# Reading a nanobody interface with a Maricaulis DUF3768 protein

The target, a DUF3768 domain-containing protein from Maricaulis: MSPRLSRSERIAKLNDQLRARVGLPVFLGANEPDLGMVIMTRGVTSLTPEQILEAWMQVRRFSDFSDGNNPYGERDFGGFSIEGVGRVFWKIDYYADSTCSAGSEDPADPARSYRVLTIMLADEY

The starting binder, a 126-residue nanobody: QVQLVESGGGLVQAGDSLRLSCAASGRTSSTLLMGWFRQALGKEREFVAVINWSGGSTYYTDSVKGRFTISRDNAKNTVYLQMNSLKPEDTAVYYCARIGYEPTDYGIRLLGGAYWGQGTQVTVSS

In silico complex, binder last:
Amino acid sequence: MSPRLSRSERIAKLNDQLRARVGLPVFLGANEPDLGMVIMTRGVTSLTPEQILEAWMQVRRFSDFSDGNNPYGERDFGGFSIEGVGRVFWKIDYYADSTCSAGSEDPADPARSYRVLTIMLADEY
Amino acid sequence: QVQLVESGGGLVQAGDSLRLSCAASGRTSSTLLMGWFRQALGKEREFVAVINWSGGSTYYTDSVKGRFTISRDNAKNTVYLQMNSLKPEDTAVYYCARIGYEPTDYGIRLLGGAYWGQGTQVTVSS
């Protein structure tokens, strides 16, 4: 029998799917849910194209999770440094739908949650 | 919805040049970046070149620097990729990409759903 994923790992897999799409053209198949959106703060938006591409790549490929930044195993937060910029953070918040007016009651279910991934500079955090 | 139409691919010999074009049409938000990705058989799509739409600054993957030039025509919503000194390693389907945005109070929302068309095949024989 295939092992069953924990609730935290189901949430984390959905977070990984959204992260994998940051800064890339998104193609959704007919049966794939809209997982959420990506926001860049003013500070990140003002970076050079090279710095923005690096930020997107580092968000997509981020793997430096620890008990300190990932205590629940959801892989919903991280940070890294960019030459000439300093510290950059990313986080995922879970909402009930795309209006983002209320939090999701079930982030493990993509039909009942809408994610917002935000990329920000340390002084915007 | 924004539609992207790539053209200009073909079969050429190593050392030849090709010029790719991509026009964006349909309902458009503001454009942050436009650029090119490519996908060789059996490989994942990889970044090739990008241009900042407002300022015109560019960035290239290392393997194409000095050989490829990205440019834009803002009035036509069109991006170009001039590919010189082509190598067999450049063989791939080339996809245009556009990253749009909408302003928010705190920055911008990146618009997902940029539509990959069929792409345009570039084949470089030795």
């Amino acid at each position: 029998m295939s092992p069953r994923l924990s609730r935290s790992e189901r949430i984390a897999k959905l977070n990984d799917q959204l992260r994998a799409r940051v800064g890339l053209p998104v193609f959704l198949g007919a049966n794939e849910p809209d997982l959420g959106m990506v926001i860049m703060t003013r500070g990140v938006t003002s970076l050079t194209p090279e710095q923005i591409l690096e930020a997107w790549m580092q968000v997509r490929r981020f793997s430096d999770f620890s008990d300190g930044n990932n205590p629940y195993g959801e892989r919903d937060f991280g940070g890294f440094s960019i030459e000439g910029v300093g510290r950059v953070f990313w986080k995922i918040d879970y909402y009930a739908d795309s209006t983002c007016s209320a939090g999701s009651e079930d982030p493990a279910d993509p039909a009942r949650s809408y994610r917002v991934l935000t990329i920000m500079l340390a002084d915007e955090y | 919805q924004v539609q992207l139409v790539e053209s200009g691919g073909g079969l050429v010999q190593a050392g030849d040049s090709l010029r790719l074009s991509c026009a964006a049409s349909g309902r458009t938000s503001s454009t942050l970046l436009m650029g090119w990705f490519r996908q060789a058989l059996g490989k994942e799509r990889e970044f090739v070149a990008v241009i900042n739409w407002s300022g015109g600054s560019t960035y290239y993957t290392d393997s194409v620097k000095g050989r490829f030039t990205i440019s834009r025509d803002n009035a036509k919503n069109t991006v170009y990729l001039q590919m010189n000194s082509l190598k067999p390693e450049d063989t791939a389907v080339y996809y245009c990409a556009r990253i749009g945005y909408e302003p928010t109070d705190y920055g911008i929302r990146l618009l997902g759903g940029a539509y990959w068309g069929q792409g345009t095949q570039v084949t470089v024989s030795s």

Every structure and binding effect described here was inferred by computation, and none was measured. Residues are numbered sequentially along each chain, not by an antibody scheme.

The site combined a strand, a helical surface and a loop. In the starting model, the binder's CDR3 ran alongside the strand, making backbone hydrogen bonds with target V38, M40 and the nearby R42. CDR1 and CDR3 gathered around target W56 on the helical surface, while CDR2 lay against target P49, E50 and L53. Binder A97 and W116 met the loop at target P25.

Each mutant was compared with the parent sequence, meaning the best design up to that point.

## The helical surface and the far end of CDR3

Compared with the parent sequence, the binder carrying Y59N showed a predicted loss of affinity. In CDR2, Y59 had rested against target E50 and L53, whereas asparagine reached only E50. A small polar amide probably covered this helical surface less well than a flat aromatic ring. Y59 was kept.

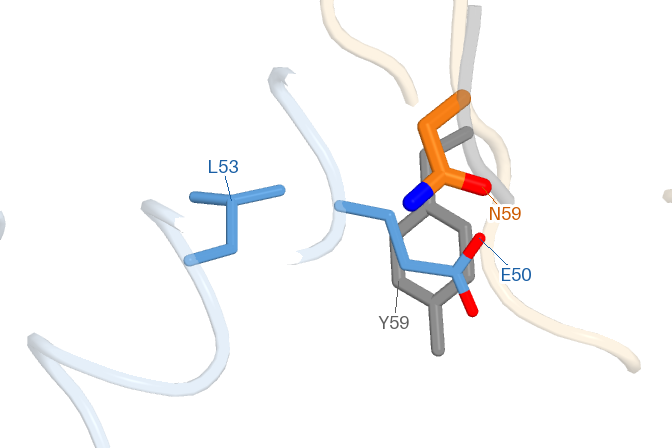
Y59N beside target E50 and L53, with the old side chain in gray, the new one in orange and target residues in blue. These views use one predicted model apiece and draw its polar contacts as dashes; a bond that most other predictions lack is treated as absent in the text.

In the modelled complex, G112P was an affinity-enhancing mutation. Neither glycine nor proline at this CDR3 position made a lasting contact with the target, so contacts do not explain the gain. Proline restricts the backbone where glycine leaves it flexible, and it may have held the loop closer to its bound shape. P112 entered the parent sequence.

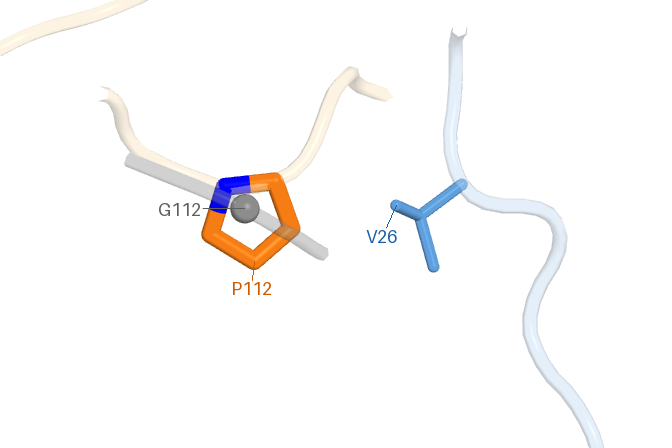
G112P, shown with target V26.

Together, S57F and P112I greatly decreased the binder's predicted affinity. In the parent, S57 of CDR2 touched target P49, and P112 had no stable partner. The mutant could not be placed reliably on the target, leaving no new contacts to read. Crowding by phenylalanine and loss of the proline's restraint were both plausible, but this pair could not separate them. Neither mutation was retained.

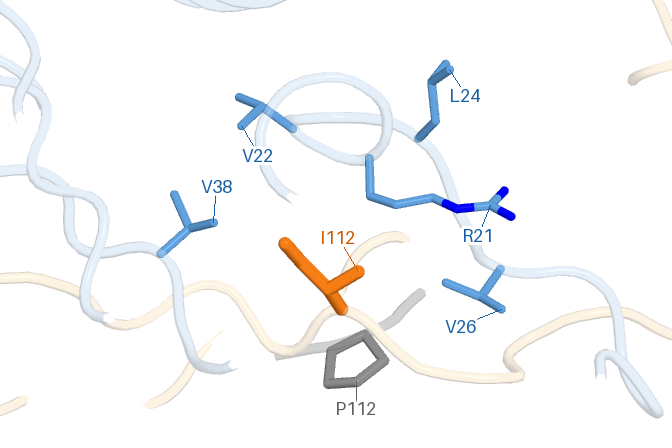
P112I, shown with target R21, V22, L24, V26 and V38.

## Around target W56

Relative to the parent sequence, the L110T mutant showed a large loss of computed affinity. L110 in CDR3 had done double duty: its backbone hydrogen-bonded to target V38, and its side chain nestled against V38, M40 and W56. With threonine, no dependable bound arrangement emerged. Threonine is shorter, polar and branched close to the backbone, so it probably could not fill this hydrophobic patch. L110 stayed.

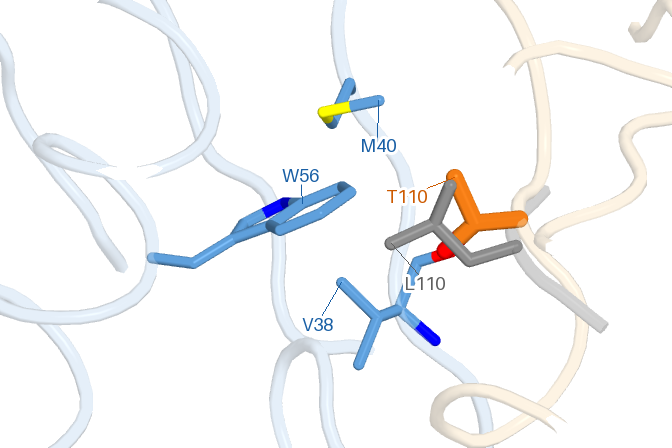
L110T beside target V38, M40 and W56.

L32F, in CDR1, was predicted to be an affinity-enhancing mutation. Leucine had touched only target W56, while phenylalanine kept that contact and extended to M40, T45 and I52. The larger ring appeared to bridge the strand and the helical surface, covering more of a largely nonpolar patch. F32 joined P112 in the parent sequence.

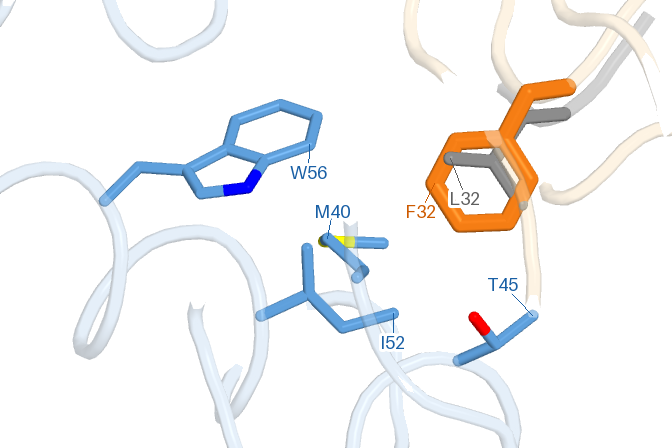
L32F among target M40, T45, I52 and W56.

## The flanks of the site

The Y115I mutation decreased the binder's predicted affinity. Y115, at the end of CDR3, had only grazed target L28, and isoleucine held no persistent contact. Binder framework residue F37 gained a contact with target P25, but the mutant still fared worse. Such small contact changes explain little, though the tyrosine may have helped support the base of CDR3. Y115 was retained.

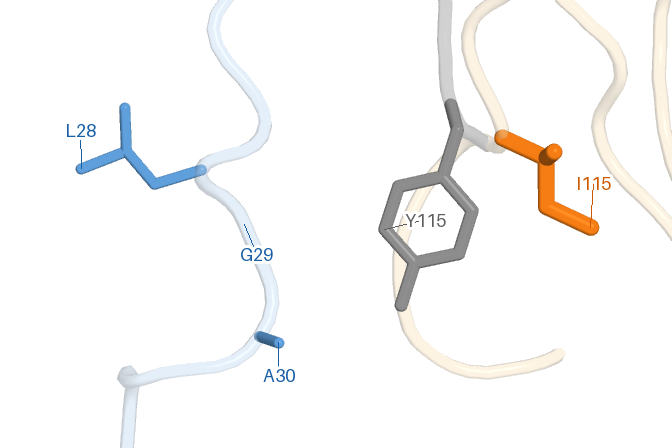
Y115I, shown with target L28, G29 and A30.

Against the parent sequence, the binder carrying N52L showed essentially no change in modelled affinity. In CDR2, N52 had just brushed target P49, whereas leucine settled against P49 and I52. A nonpolar side chain suited those neighbours chemically, yet the added contact brought no clear benefit. The parent kept N52.

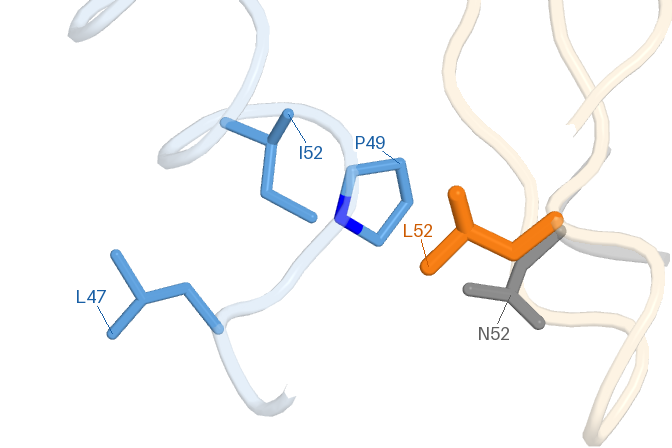
N52L, shown with target L47, P49 and I52.

On its own, P112I was a strongly affinity-reducing mutation in the predictions. Where proline had made no regular contact, isoleucine lay against target R21 and V38, and binder W116 gained a hydrogen bond to the backbone of target P25. Contacts alone would therefore have suggested an improvement. A likelier reading is that this position mattered through loop shape, which proline supported and a bulky, branched residue disturbed. P112I could thus have accounted for the earlier loss alongside S57F, whose own effect remained unknown. P112 stayed.

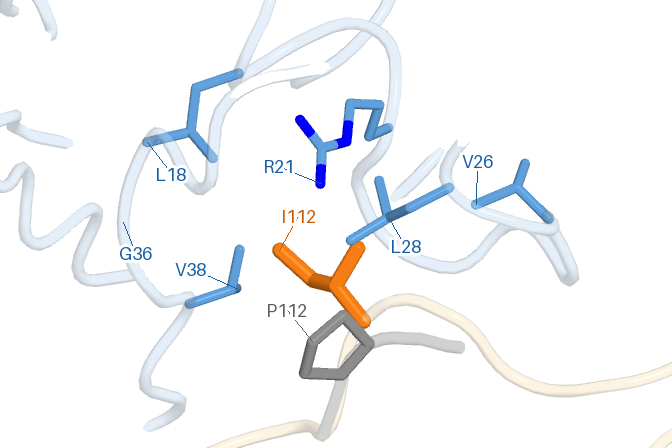
P112I, shown with target L18, R21, V26, L28, G36 and V38.

## The strand pairing and its surroundings

Combining F32V with R109P sharply decreased the expected affinity. Binder F32 had spanned target M40, T45, I52 and W56, and R109 in CDR3 had leaned on target M37. The mutant gave no trustworthy complex. Valine lacks the reach of phenylalanine, and proline could have distorted the backbone between binder I108 and L110, which paired with the target strand. Either or both may have been responsible, and the pair was dropped.

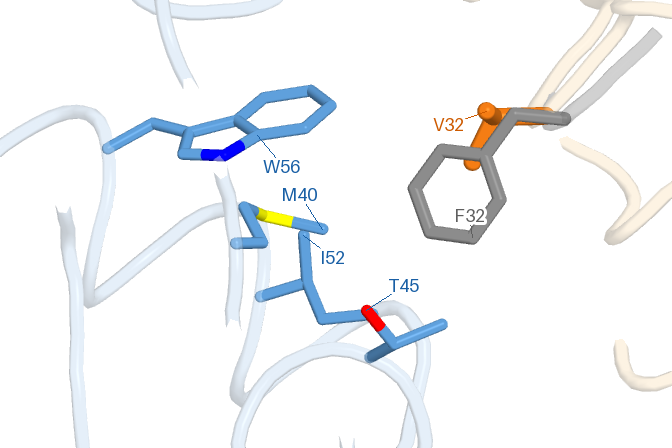
F32V, with the mutant laid onto the earlier design's pose, beside target M40, T45, I52 and W56.

Compared with the parent sequence, the mutant carrying Y106E and R109F showed a large predicted loss of affinity. The contacts did not account for it: E106 kept the backbone hydrogen bond with target R42, and F109 still met target M37. The pair did make CDR3 more negative and shift aromatic bulk along the loop, so charge or conformation may have been involved. Neither mutation could be singled out, and neither was kept.

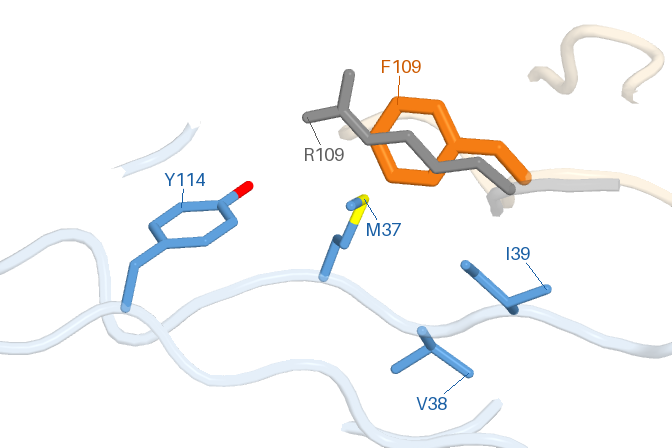
R109F, shown with target M37, V38, I39 and Y114.

Y59F with G107Q was computed to be a strongly affinity-reducing combination. Y59 had covered target E50 and L53, while G107 in CDR3 sat in glancing contact with target M40, T41 and R42. The mutant's position on the target was too uncertain to interpret. Y59F removed only a hydroxyl, whereas G107Q put a long side chain where the loop passed close to the target. That made G107Q the chemically likelier cause, although it was not tested alone. The parent was unchanged.

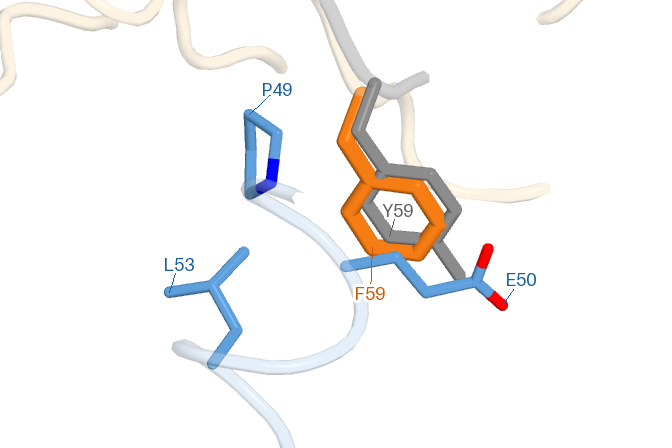
Y59F beside target P49, E50 and L53.

Together, G55S and T104I increased the binder's predicted affinity. Position 55 in CDR2 had no sustained target contact before or after. In CDR3, T104 had only skimmed target R42, while I104 rested on target I39. New hydrophobic contact on the strand is the more visible explanation, but an indirect contribution from S55 could not be excluded. Both mutations joined F32 and P112 in the parent sequence.

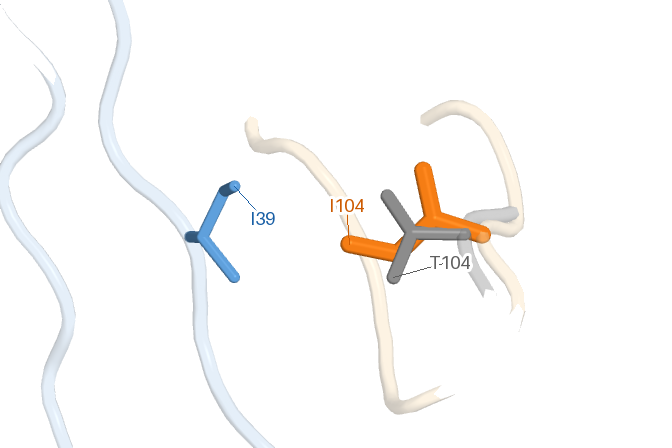
T104I beside target I39.

## Side chains over the strand and helix

The binder carrying Y59F and Y106H showed about the same modelled affinity as the parent sequence. F59 lay on target E50 and L53 just as tyrosine had. H106 preserved the backbone hydrogen bond with target R42 but lost the contact that Y106 made with I39 in this parent. Unless the mutations offset each other, neither tyrosine was strictly required, which added to the suspicion on G107Q in the earlier pair. Both tyrosines remained in the parent.

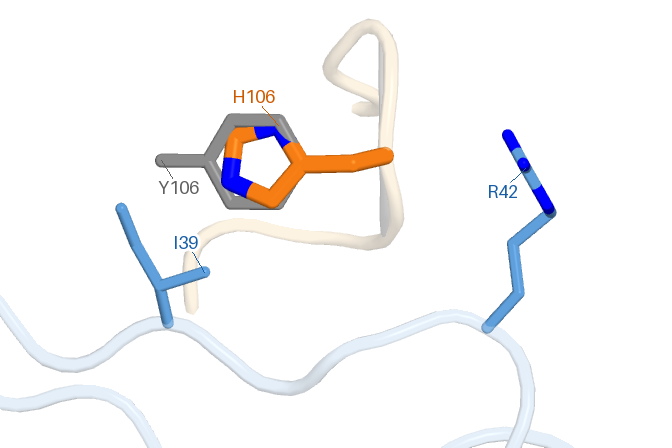
Y106H beside target I39 and R42.

R109V was an affinity-neutral mutation in the predicted complex. Valine maintained arginine's contact with target M37 and also reached I39. This suggested that the positive charge was dispensable here, and that a small residue well suited to strands could stand in for arginine's aliphatic stem. With no clear gain, R109 stayed.

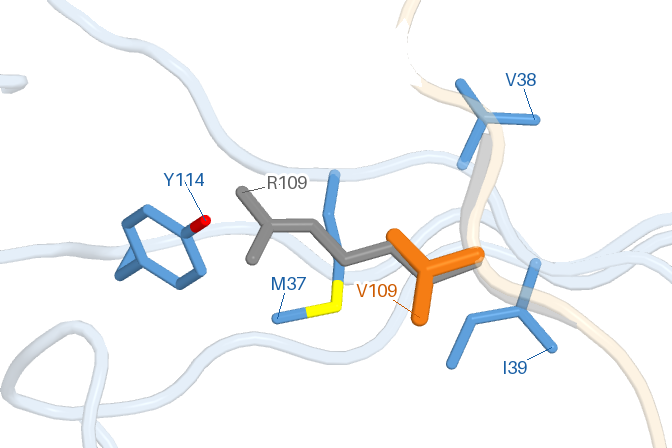
R109V, shown with target M37, V38, I39 and Y114.

The Y59H mutation did not appreciably alter the computed affinity. Histidine kept the contact with target E50 and exchanged L53 for P49. Asparagine had also lost L53, but had gained nothing in its place. Taken together, the mutants at this position suggested that a ring lying on the helix mattered more than its exact partners. Y59 was kept.

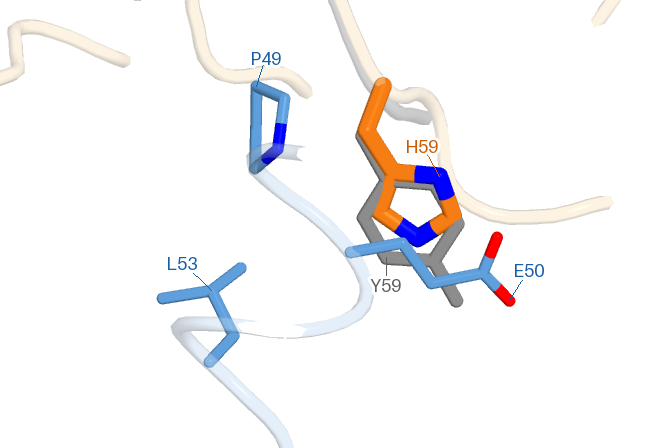
Y59H beside target P49, E50 and L53.

Relative to the parent sequence, the D105W mutant showed no real change in predicted affinity. The hydrogen bond from this CDR3 position to target R42 survived, as might be expected of one made through the backbone. The large indole found no new packing partner, and elsewhere binder F32 lost its contact with target T45. D105 was retained.

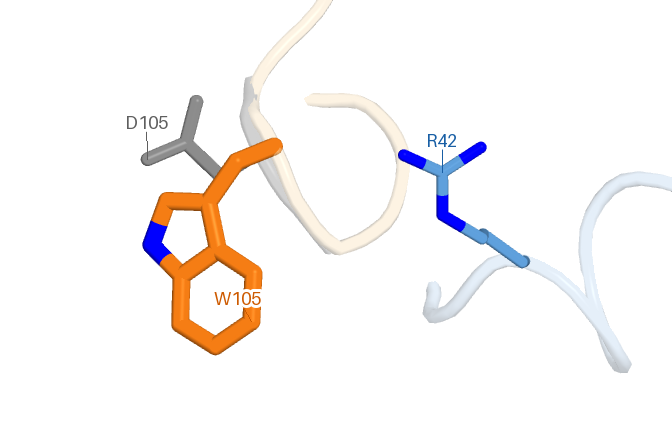
D105W beside target R42.

## The whole interface

The best design carried L32F, G55S, T104I and G112P. It was predicted to bind far better than the starting nanobody, and its interface was modelled with confidence.

Its sequence: QVQLVESGGGLVQAGDSLRLSCAASGRTSSTFLMGWFRQALGKEREFVAVINWSSGSTYYTDSVKGRFTISRDNAKNTVYLQMNSLKPEDTAVYYCARIGYEPIDYGIRLLPGAYWGQGTQVTVSS

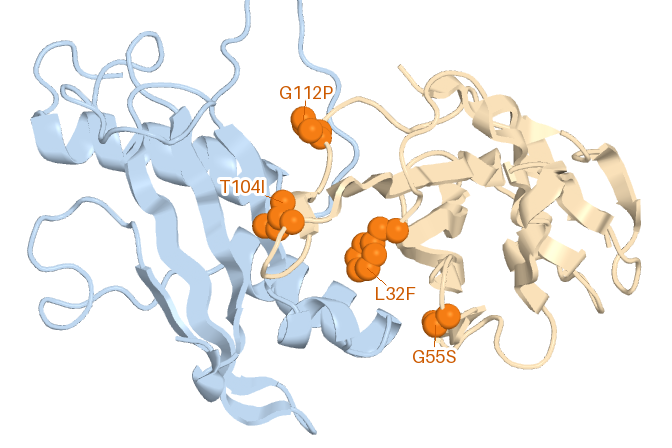
The whole final complex, with the target in pale blue, the binder in pale orange and side chains that differ from the start as orange spheres.

The predictions favored a binder that paired its backbone with the target strand and covered the adjacent hydrophobic surface. Binder Y106, I108 and L110 supplied the pairing, with target R42, M40 and V38. Around target M40 and W56, the preference was for substantial nonpolar side chains, namely leucine at binder position 110 and phenylalanine at 32, supported on W56 by L33 and I99. Isoleucine at 104 extended the coverage to target I39, although its benefit was seen only together with S55.

Toward the edges, the models favored a ring at binder position 59, proline at 112 and tyrosine over isoleucine at 115, while binder A97, A114 and W116 met the target loop at P25 and F27. Binder positions 52, 105 and 109 accepted leucine, tryptophan and valine, respectively, without clear gain.

The predictions argued against a small polar residue at 110, asparagine at 59 and isoleucine at 112. They also suggested caution with glutamate at 106, a long side chain at 107, proline or phenylalanine at 109 and valine at 32, though each appeared only in a double mutant. Extra contact alone was a poor guide: the favored design added hydrophobic coverage near the strand and W56 while preserving the backbone pairing of CDR3.